# A nanobody against a FeoA-like domain from Bifidobacterium

The starting design is a 125-residue nanobody that lays its CDR3 loop along a strand of its target, a ferrous iron transporter FeoA-like domain-containing protein from Bifidobacterium. All structures and outcomes described here are computed predictions, and none has been measured.

Target sequence, possibly one domain of the protein: MSSTSPSHSLTLETCPLNTDVVIRAIALDERHRFRMLELGLRDGVTVRVVQKSNFGGRVVAKGTERIALDESTARSIHVTTTTAQTAH

Starting nanobody: QVQLQESGGGLVQAGGSLRLSCAASGRTSGIVETGWYRQAPGKEREFVATIFSNGGTQYADSVKGRFTISRDNAKNTVYLQMNSLKPEDTAVYYCAAFAAPAGSTGFVVRLQSYWGQGTQVTVSS

A model of the two together, with the target as the first chain:
Amino acid sequence: MSSTSPSHSLTLETCPLNTDVVIRAIALDERHRFRMLELGLRDGVTVRVVQKSNFGGRVVAKGTERIALDESTARSIHVTTTTAQTAH
Amino acid sequence: QVQLQESGGGLVQAGGSLRLSCAASGRTSGIVETGWYRQAPGKEREFVATIFSNGGTQYADSVKGRFTISRDNAKNTVYLQMNSLKPEDTAVYYCAAFAAPAGSTGFVVRLQSYWGQGTQVTVSS
Repeated sequence: MSSTSPSHSLTLETCPLNTDVVIRAIALDERHRFRMLELGLRDGVTVRVVQKSNFGGRVVAKGTERIALDESTARSIHVTTTTAQTAH
Repeated sequence: QVQLQESGGGLVQAGGSLRLSCAASGRTSGIVETGWYRQAPGKEREFVATIFSNGGTQYADSVKGRFTISRDNAKNTVYLQMNSLKPEDTAVYYCAAFAAPAGSTGFVVRLQSYWGQGTQVTVSS
């Protein structure tokens, strides 16, 4: 659960493909949160979902790295789009 | 575990065409995506095109409509057809493949990346 209102967040499961998003919260227990940190997935990191896999999983790009996430993990990682910060 | 060999680079005049090949050998069954990146002198390596194991493709905006990525599964080879080449396409082109580690058992895993040594593409005006 993020420290902000969850009704306004996207997740890695629901965000658009091939769109840069920033990780804001990881709603997982401590062991799984530590696993995410080991993979470099933490608050403030920019990633992009590049593929949906069978059974609801996601492949996430972080630069030239790729991380495969199962559906429940992807659903638990809350993100925002990067375009919200750009003046128009 | 996965070895990649690029070929098909060379010198070509603007407006011309080249086809790059990326032959994969070793444990190829775990590859989930194979793509092309390029690096021009003085620039960072940039994404060009990729093909996923399910057949989906993606392209950088700068090459859409001019480049086509395809795969021959029987030969374990990915191709990049480059048409309407411009001098700004001049770069070393690298093939990259991303694969799940052998014997991976978790639902969350960093894919292993494998890179070729690159092939030079030079487009003269």

Numbering runs sequentially along each chain and follows no antibody scheme. In CDR3, V109 and L111 form backbone hydrogen bonds with target A68 and R66. Binder V108 bonds through its backbone to target R35 and nestles among M36, L39, L69 and T73. Binder R110 forms a salt bridge with target E65 and hydrogen-bonds to the backbone of the helix residues E38 and L39.

Binder E33, Y37 and F98 gather around target R66. Elsewhere, binder F52 rests on target V50 and Q51, binder Q58 meets target N18, and binder W115 lies against target T64.

Each round tests a substitution against the reference, the best design so far.

## Round 1: E to L at position 33

Binder E33, in CDR1, forms a salt bridge with target R66. With leucine in its place, predicted binding is reduced, and the starting design remains the reference. The variant cannot be placed reliably on the target. The likely cause is that leucine offers the arginine no countercharge.

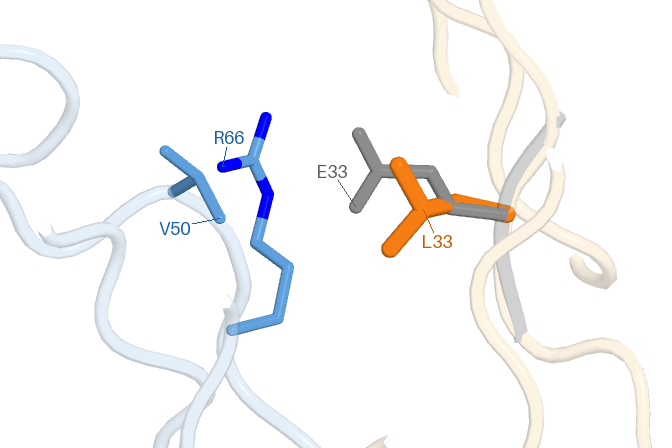
E to L at position 33 near target V50 and R66, with the variant laid onto the earlier pose, the old side chain gray, the new one orange and target residues blue. Dashes in these pictures mark polar contacts in a single prediction; the description keeps to bonds found in a majority of the models.

## Round 2: F to M at position 107

Binder F107, in CDR3, only grazes target A68, L69 and D70. Methionine makes the modelled interaction much stronger, and this variant becomes the reference.

M107 itself just brushes A68. Nearby, binder T105 gains contact with target F55, while binder V108 loses contact with target M36. A flexible side chain may let the loop settle better than a bulky ring does, though the contacts hardly explain so large a gain.

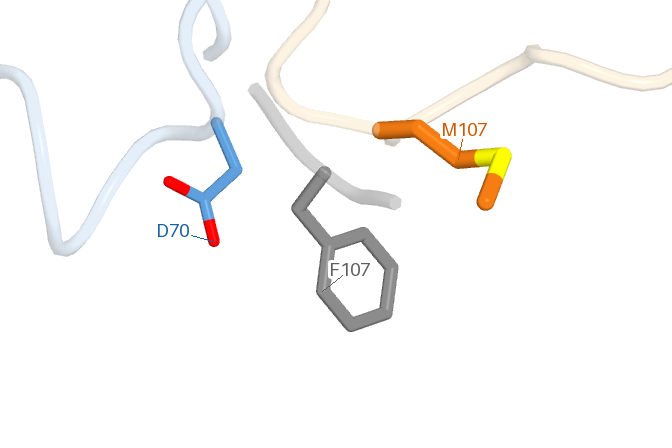
F to M at position 107, beside target D70.

## Round 3: V to I at position 108

Binder V108 now rests on target L69 and retains its backbone bond to R35. Predicted binding is essentially unchanged with isoleucine, so valine stays. I108 keeps both contacts and also reaches target M36, D70 and T73. The site apparently has room for another carbon without rewarding it.

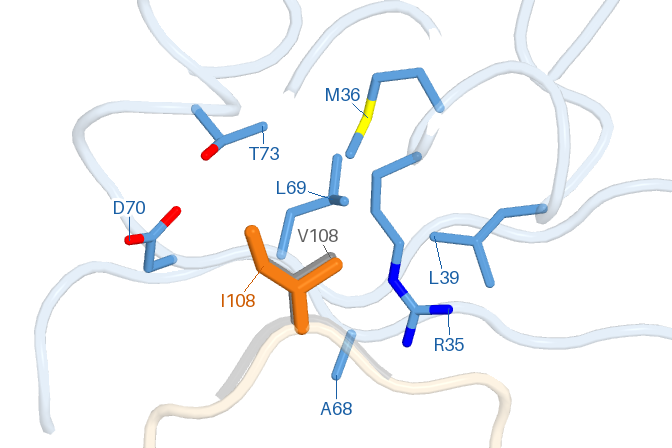
V to I at position 108, among target R35, M36, L39, L69, D70 and T73.

## Round 4: R to N at position 110

Binder R110 pairs with target E65, bonds to the E38 backbone and lies against L39. Asparagine sharply reduces predicted binding and is not kept. No dependable pose emerges. Short and neutral, asparagine probably cannot link the target's helix and strand as arginine does.

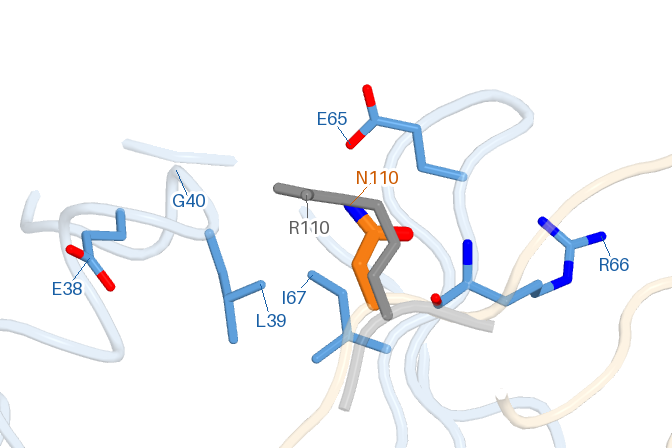
R to N at position 110, with target E38, L39 and E65.

## Round 5: F to R at position 98

The ring of binder F98, in CDR3, sits against target T64 and R66. The modelled interaction gets much weaker with arginine, and the reference stands. The variant's placement is uncertain, but a positive charge beside R66 plausibly brings repulsion where the ring supplied packing.

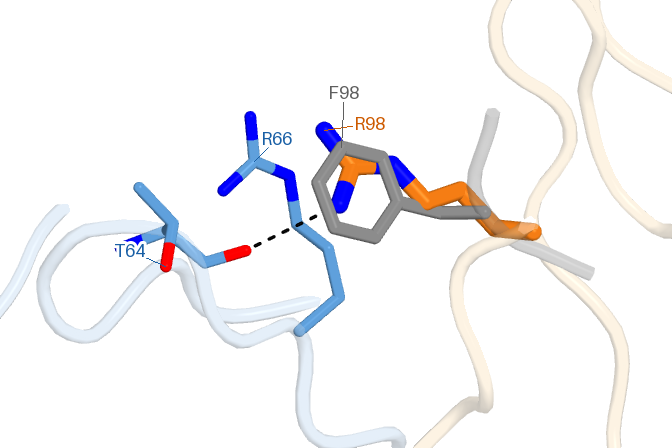
F to R at position 98, next to target T64 and R66.

## Round 6: L to I at position 111

Binder L111 leans on target R66 and pairs with its backbone. On changing to the isomer isoleucine, predicted binding is greatly reduced, so leucine stays.

I111 keeps those contacts and adds target V59 and A68. However, binder R110 loses its salt bridge to target E65, and binder T105 leaves target F55. Branching next to the backbone may shift the loop, at a cost that the added packing cannot repay.

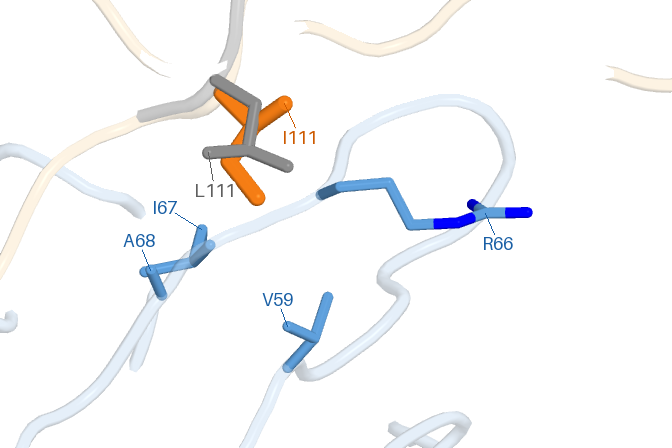
L to I at position 111, with target V59, R66, I67 and A68.

## Round 7: S to G at position 53

Binder S53, in CDR2, makes only glancing contact with target Q51. Glycine leaves predicted binding about the same and is not carried forward. G53 has no persistent contact with the target, which suggests that the serine side chain contributes little.

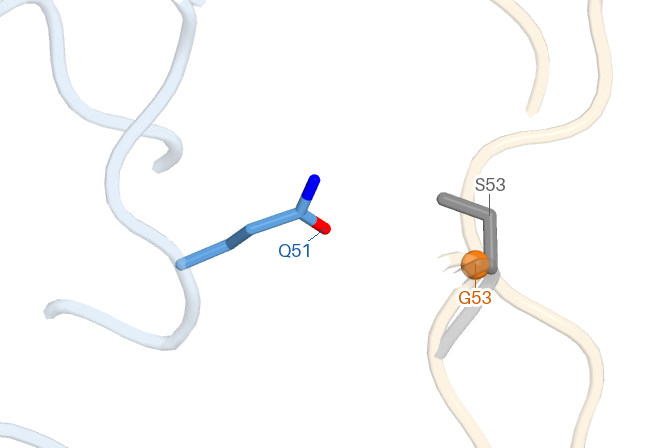
S to G at position 53 of the binder, near target Q51.

## Round 8: E to I at position 33

Isoleucine replaces binder E33, the salt-bridge partner of target R66. The modelled interaction becomes much weaker, and glutamate is retained. The prediction yields no trustworthy pose. Isoleucine, like leucine, removes the negative charge, pointing to the lost ion pair as their common fault.

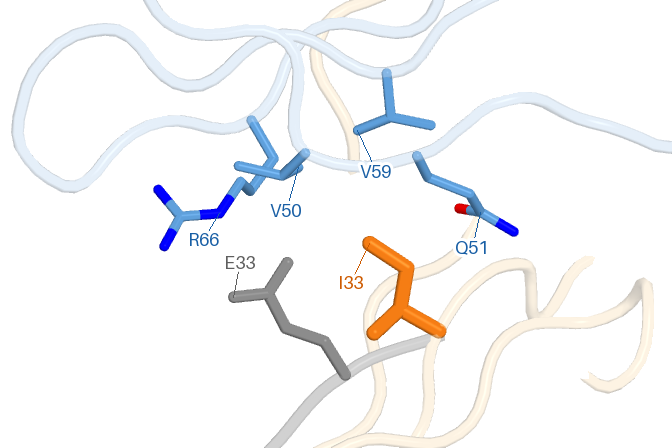
E to I at position 33, with target V50, Q51, V59 and R66.

## Round 9: F to E at position 98

Glutamate takes the place of binder F98, which contacts target T64 and R66. Predicted binding is strongly reduced, and the reference holds. This variant also lacks a reliable pose. Since both charges fare badly here, losing the ring probably matters more than the sign of the charge beside R66.

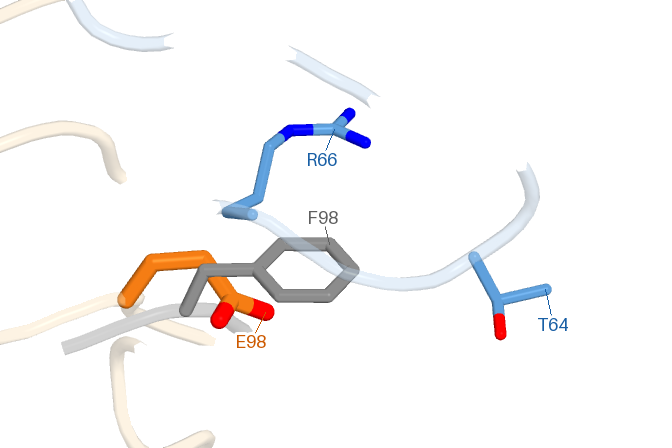
F to E at position 98, beside target T64 and R66.

## Round 10: V to N at position 109

Binder V109 pairs backbone to backbone with target A68. Asparagine weakens the modelled interaction and is set aside. The backbone bond survives, so the contacts do not explain the result. One possibility is that valine's preference for an extended conformation helps hold this segment in shape.

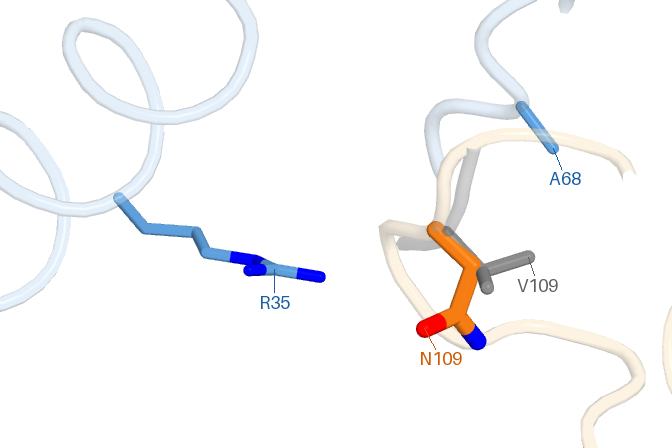
V to N at position 109, with target R35 and A68.

## Round 11: G to E at position 106

Binder G106, in CDR3, skims target F55 and D70. Predicted binding is reduced with glutamate, so glycine stays.

E106 finds no lasting partner. Binder M107 gains packing and a backbone bond with target D70, and binder V108 regains target M36, but binder T105 parts from target F55. The loop seems to rearrange, perhaps because its earlier shape depends on glycine's flexibility.

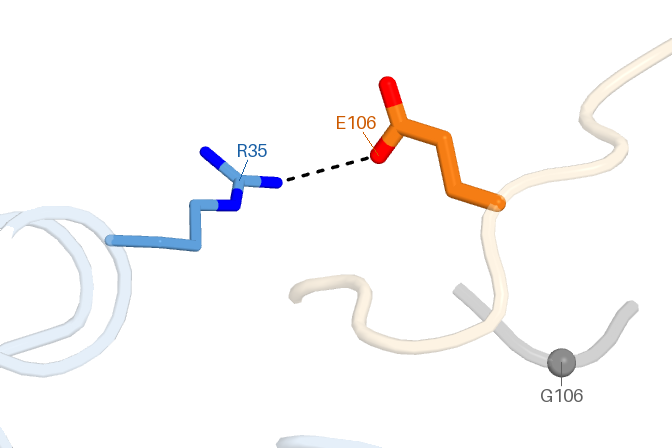
G to E at position 106 near target R35, with the old binder laid onto the new pose.

## Round 12: R to V at position 110

Valine replaces binder R110, which spans target E38, L39 and E65. The modelled interaction gets far weaker, and arginine is retained.

V110 still touches L39 but makes neither the salt bridge nor the hydrogen bond. Neighboring contacts shift too: binder M107 engages target H32 and D70, binder V108 loses its bond to target R35 while gaining M36, and binder T105 leaves target F55. Together with the asparagine result, this suggests that the position needs arginine's reach and charge.

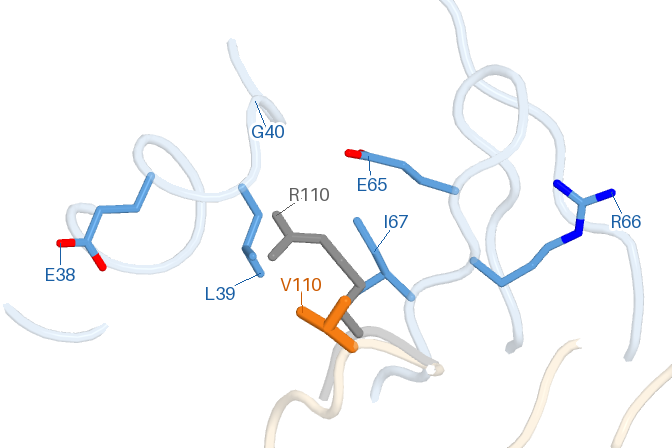
R to V at position 110, with target E38, L39 and E65.

## Round 13: V to W at position 32

Binder V32, in CDR1, lightly touches target Q51. Tryptophan reduces predicted binding and is not kept. Its ring lies against target S53, V59 and A68, but binder V108 loses its bond to target R35, and binder R110 its salt bridge to target E65. The added bulk may nudge the nanobody away from these polar contacts.

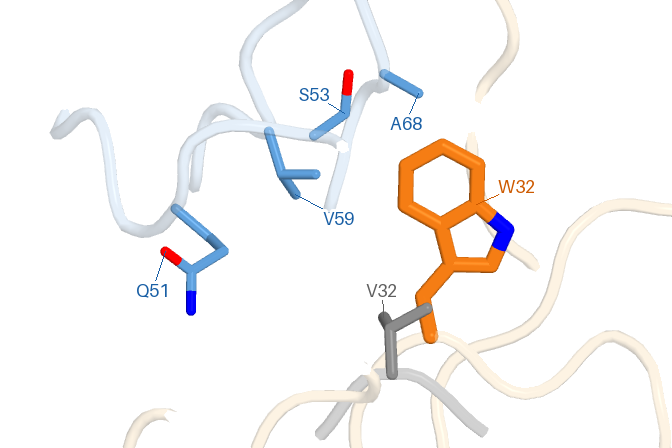
V to W at position 32, among target Q51, S53, V59 and A68.

## Round 14: V to F at position 108

Phenylalanine replaces binder V108, which touches target L69 and bonds to R35. Predicted binding is greatly reduced, leaving the reference as it is.

F108 contacts target H32, R35, M36, L39 and L69, yet the backbone bond to R35 is gone, as is binder T105's contact with target F55. Given that isoleucine is tolerated, the ring probably exceeds the available space and displaces the loop.

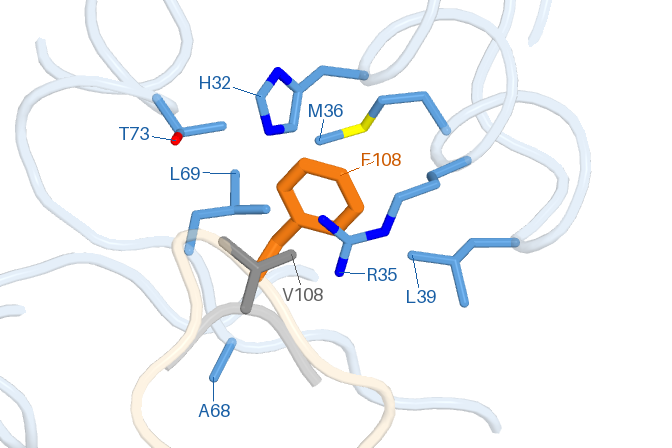
F to V's site is shown as V to F at position 108, among target H32, R35, M36, L39 and L69.

## Round 15: T to P at position 105

Binder T105, in CDR3, rests on F55 in a target loop. The modelled interaction is weaker with proline, so threonine stays. P105 has no sustained target contact, although binder V108 regains target M36. Proline's constrained backbone may draw this part of CDR3 away from F55.

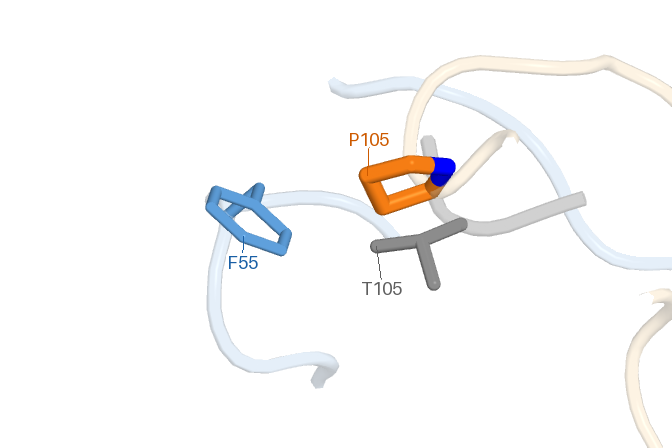
T to P at position 105, near target F55.

## Round 16: F to Y at position 98

Tyrosine adds a hydroxyl to the ring of binder F98, which lies against target T64 and R66. Predicted binding is improved, and the variant, which also carries M107, becomes the reference.

Y98 preserves both contacts and adds a hydrogen bond to the T64 backbone. That bond likely explains the gain, because it comes without sacrificing the ring that arginine and glutamate both remove.

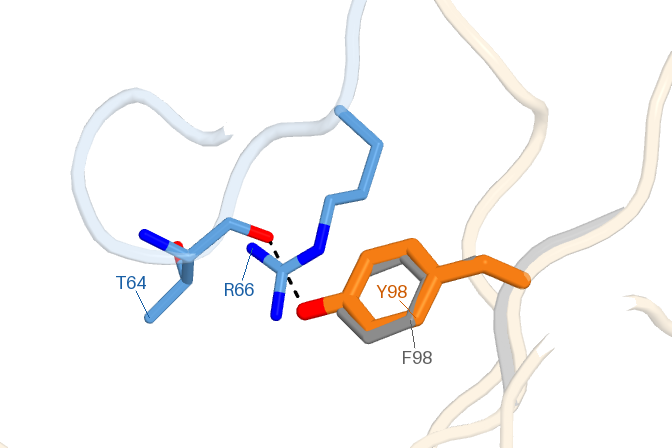
F to Y at position 98, with target T64 and R66.

## Round 17: Q to V at position 58

In the reference, binder Q58 of CDR2 sits against target N18. Predicted binding is about unchanged with valine, and glutamine stays. V58 touches the same residue, suggesting that this contact does not require a polar side chain.

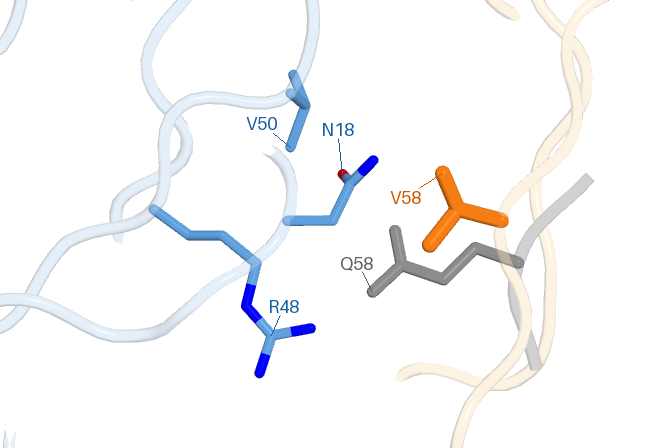
Q to V at position 58, near target N18, R48 and V50.

## The resulting design

The best design overall carries F to M at position 107 and F to Y at position 98. Its predicted binding is greatly improved over the start, and its interface is modelled with confidence.

Final sequence: QVQLQESGGGLVQAGGSLRLSCAASGRTSGIVETGWYRQAPGKEREFVATIFSNGGTQYADSVKGRFTISRDNAKNTVYLQMNSLKPEDTAVYYCAAYAAPAGSTGMVVRLQSYWGQGTQVTVSS

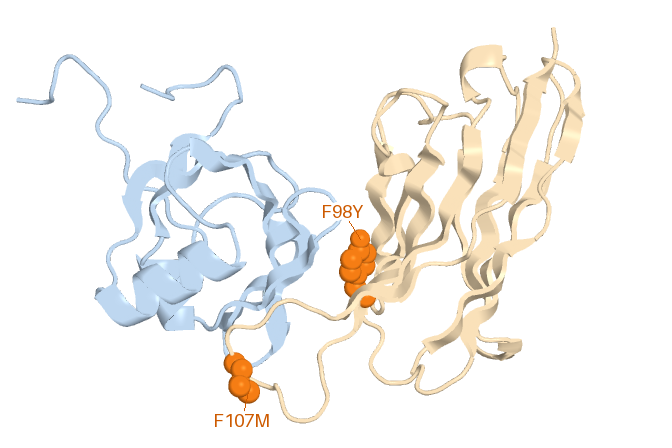
The whole final complex, with the target pale blue, the binder pale orange and the side chains that differ from the start as orange spheres.

## What this target wants from a binder

The predictions favor a CDR3 that pairs with the target strand at R66 and A68, using leucine at binder position 111 and valine at 109. Between them, they favor arginine at 110, long enough to join target E65 to the helix at E38 and L39. Around target R66, the preferred binder residues are glutamate at 33 and an aromatic ring at 98, best of all tyrosine, which also bonds to the target T64 backbone.

Loop fit appears to matter as well. The models prefer methionine to phenylalanine at binder position 107, and favor valine or isoleucine at 108, glycine at 106 and threonine at 105. Positions 53 and 58 tolerate the substitutions tried, while the contacts of binder Y37, F52 and W115 remain untested.

The predictions argue against removing the binder's charge at 33 or 110, introducing one at 98 or 106, and placing large rings at 32 or 108. They also disfavor proline at 105, asparagine at 109 and isoleucine at 111. On this surface, extra packing is not expected to make up for a lost salt bridge or backbone hydrogen bond.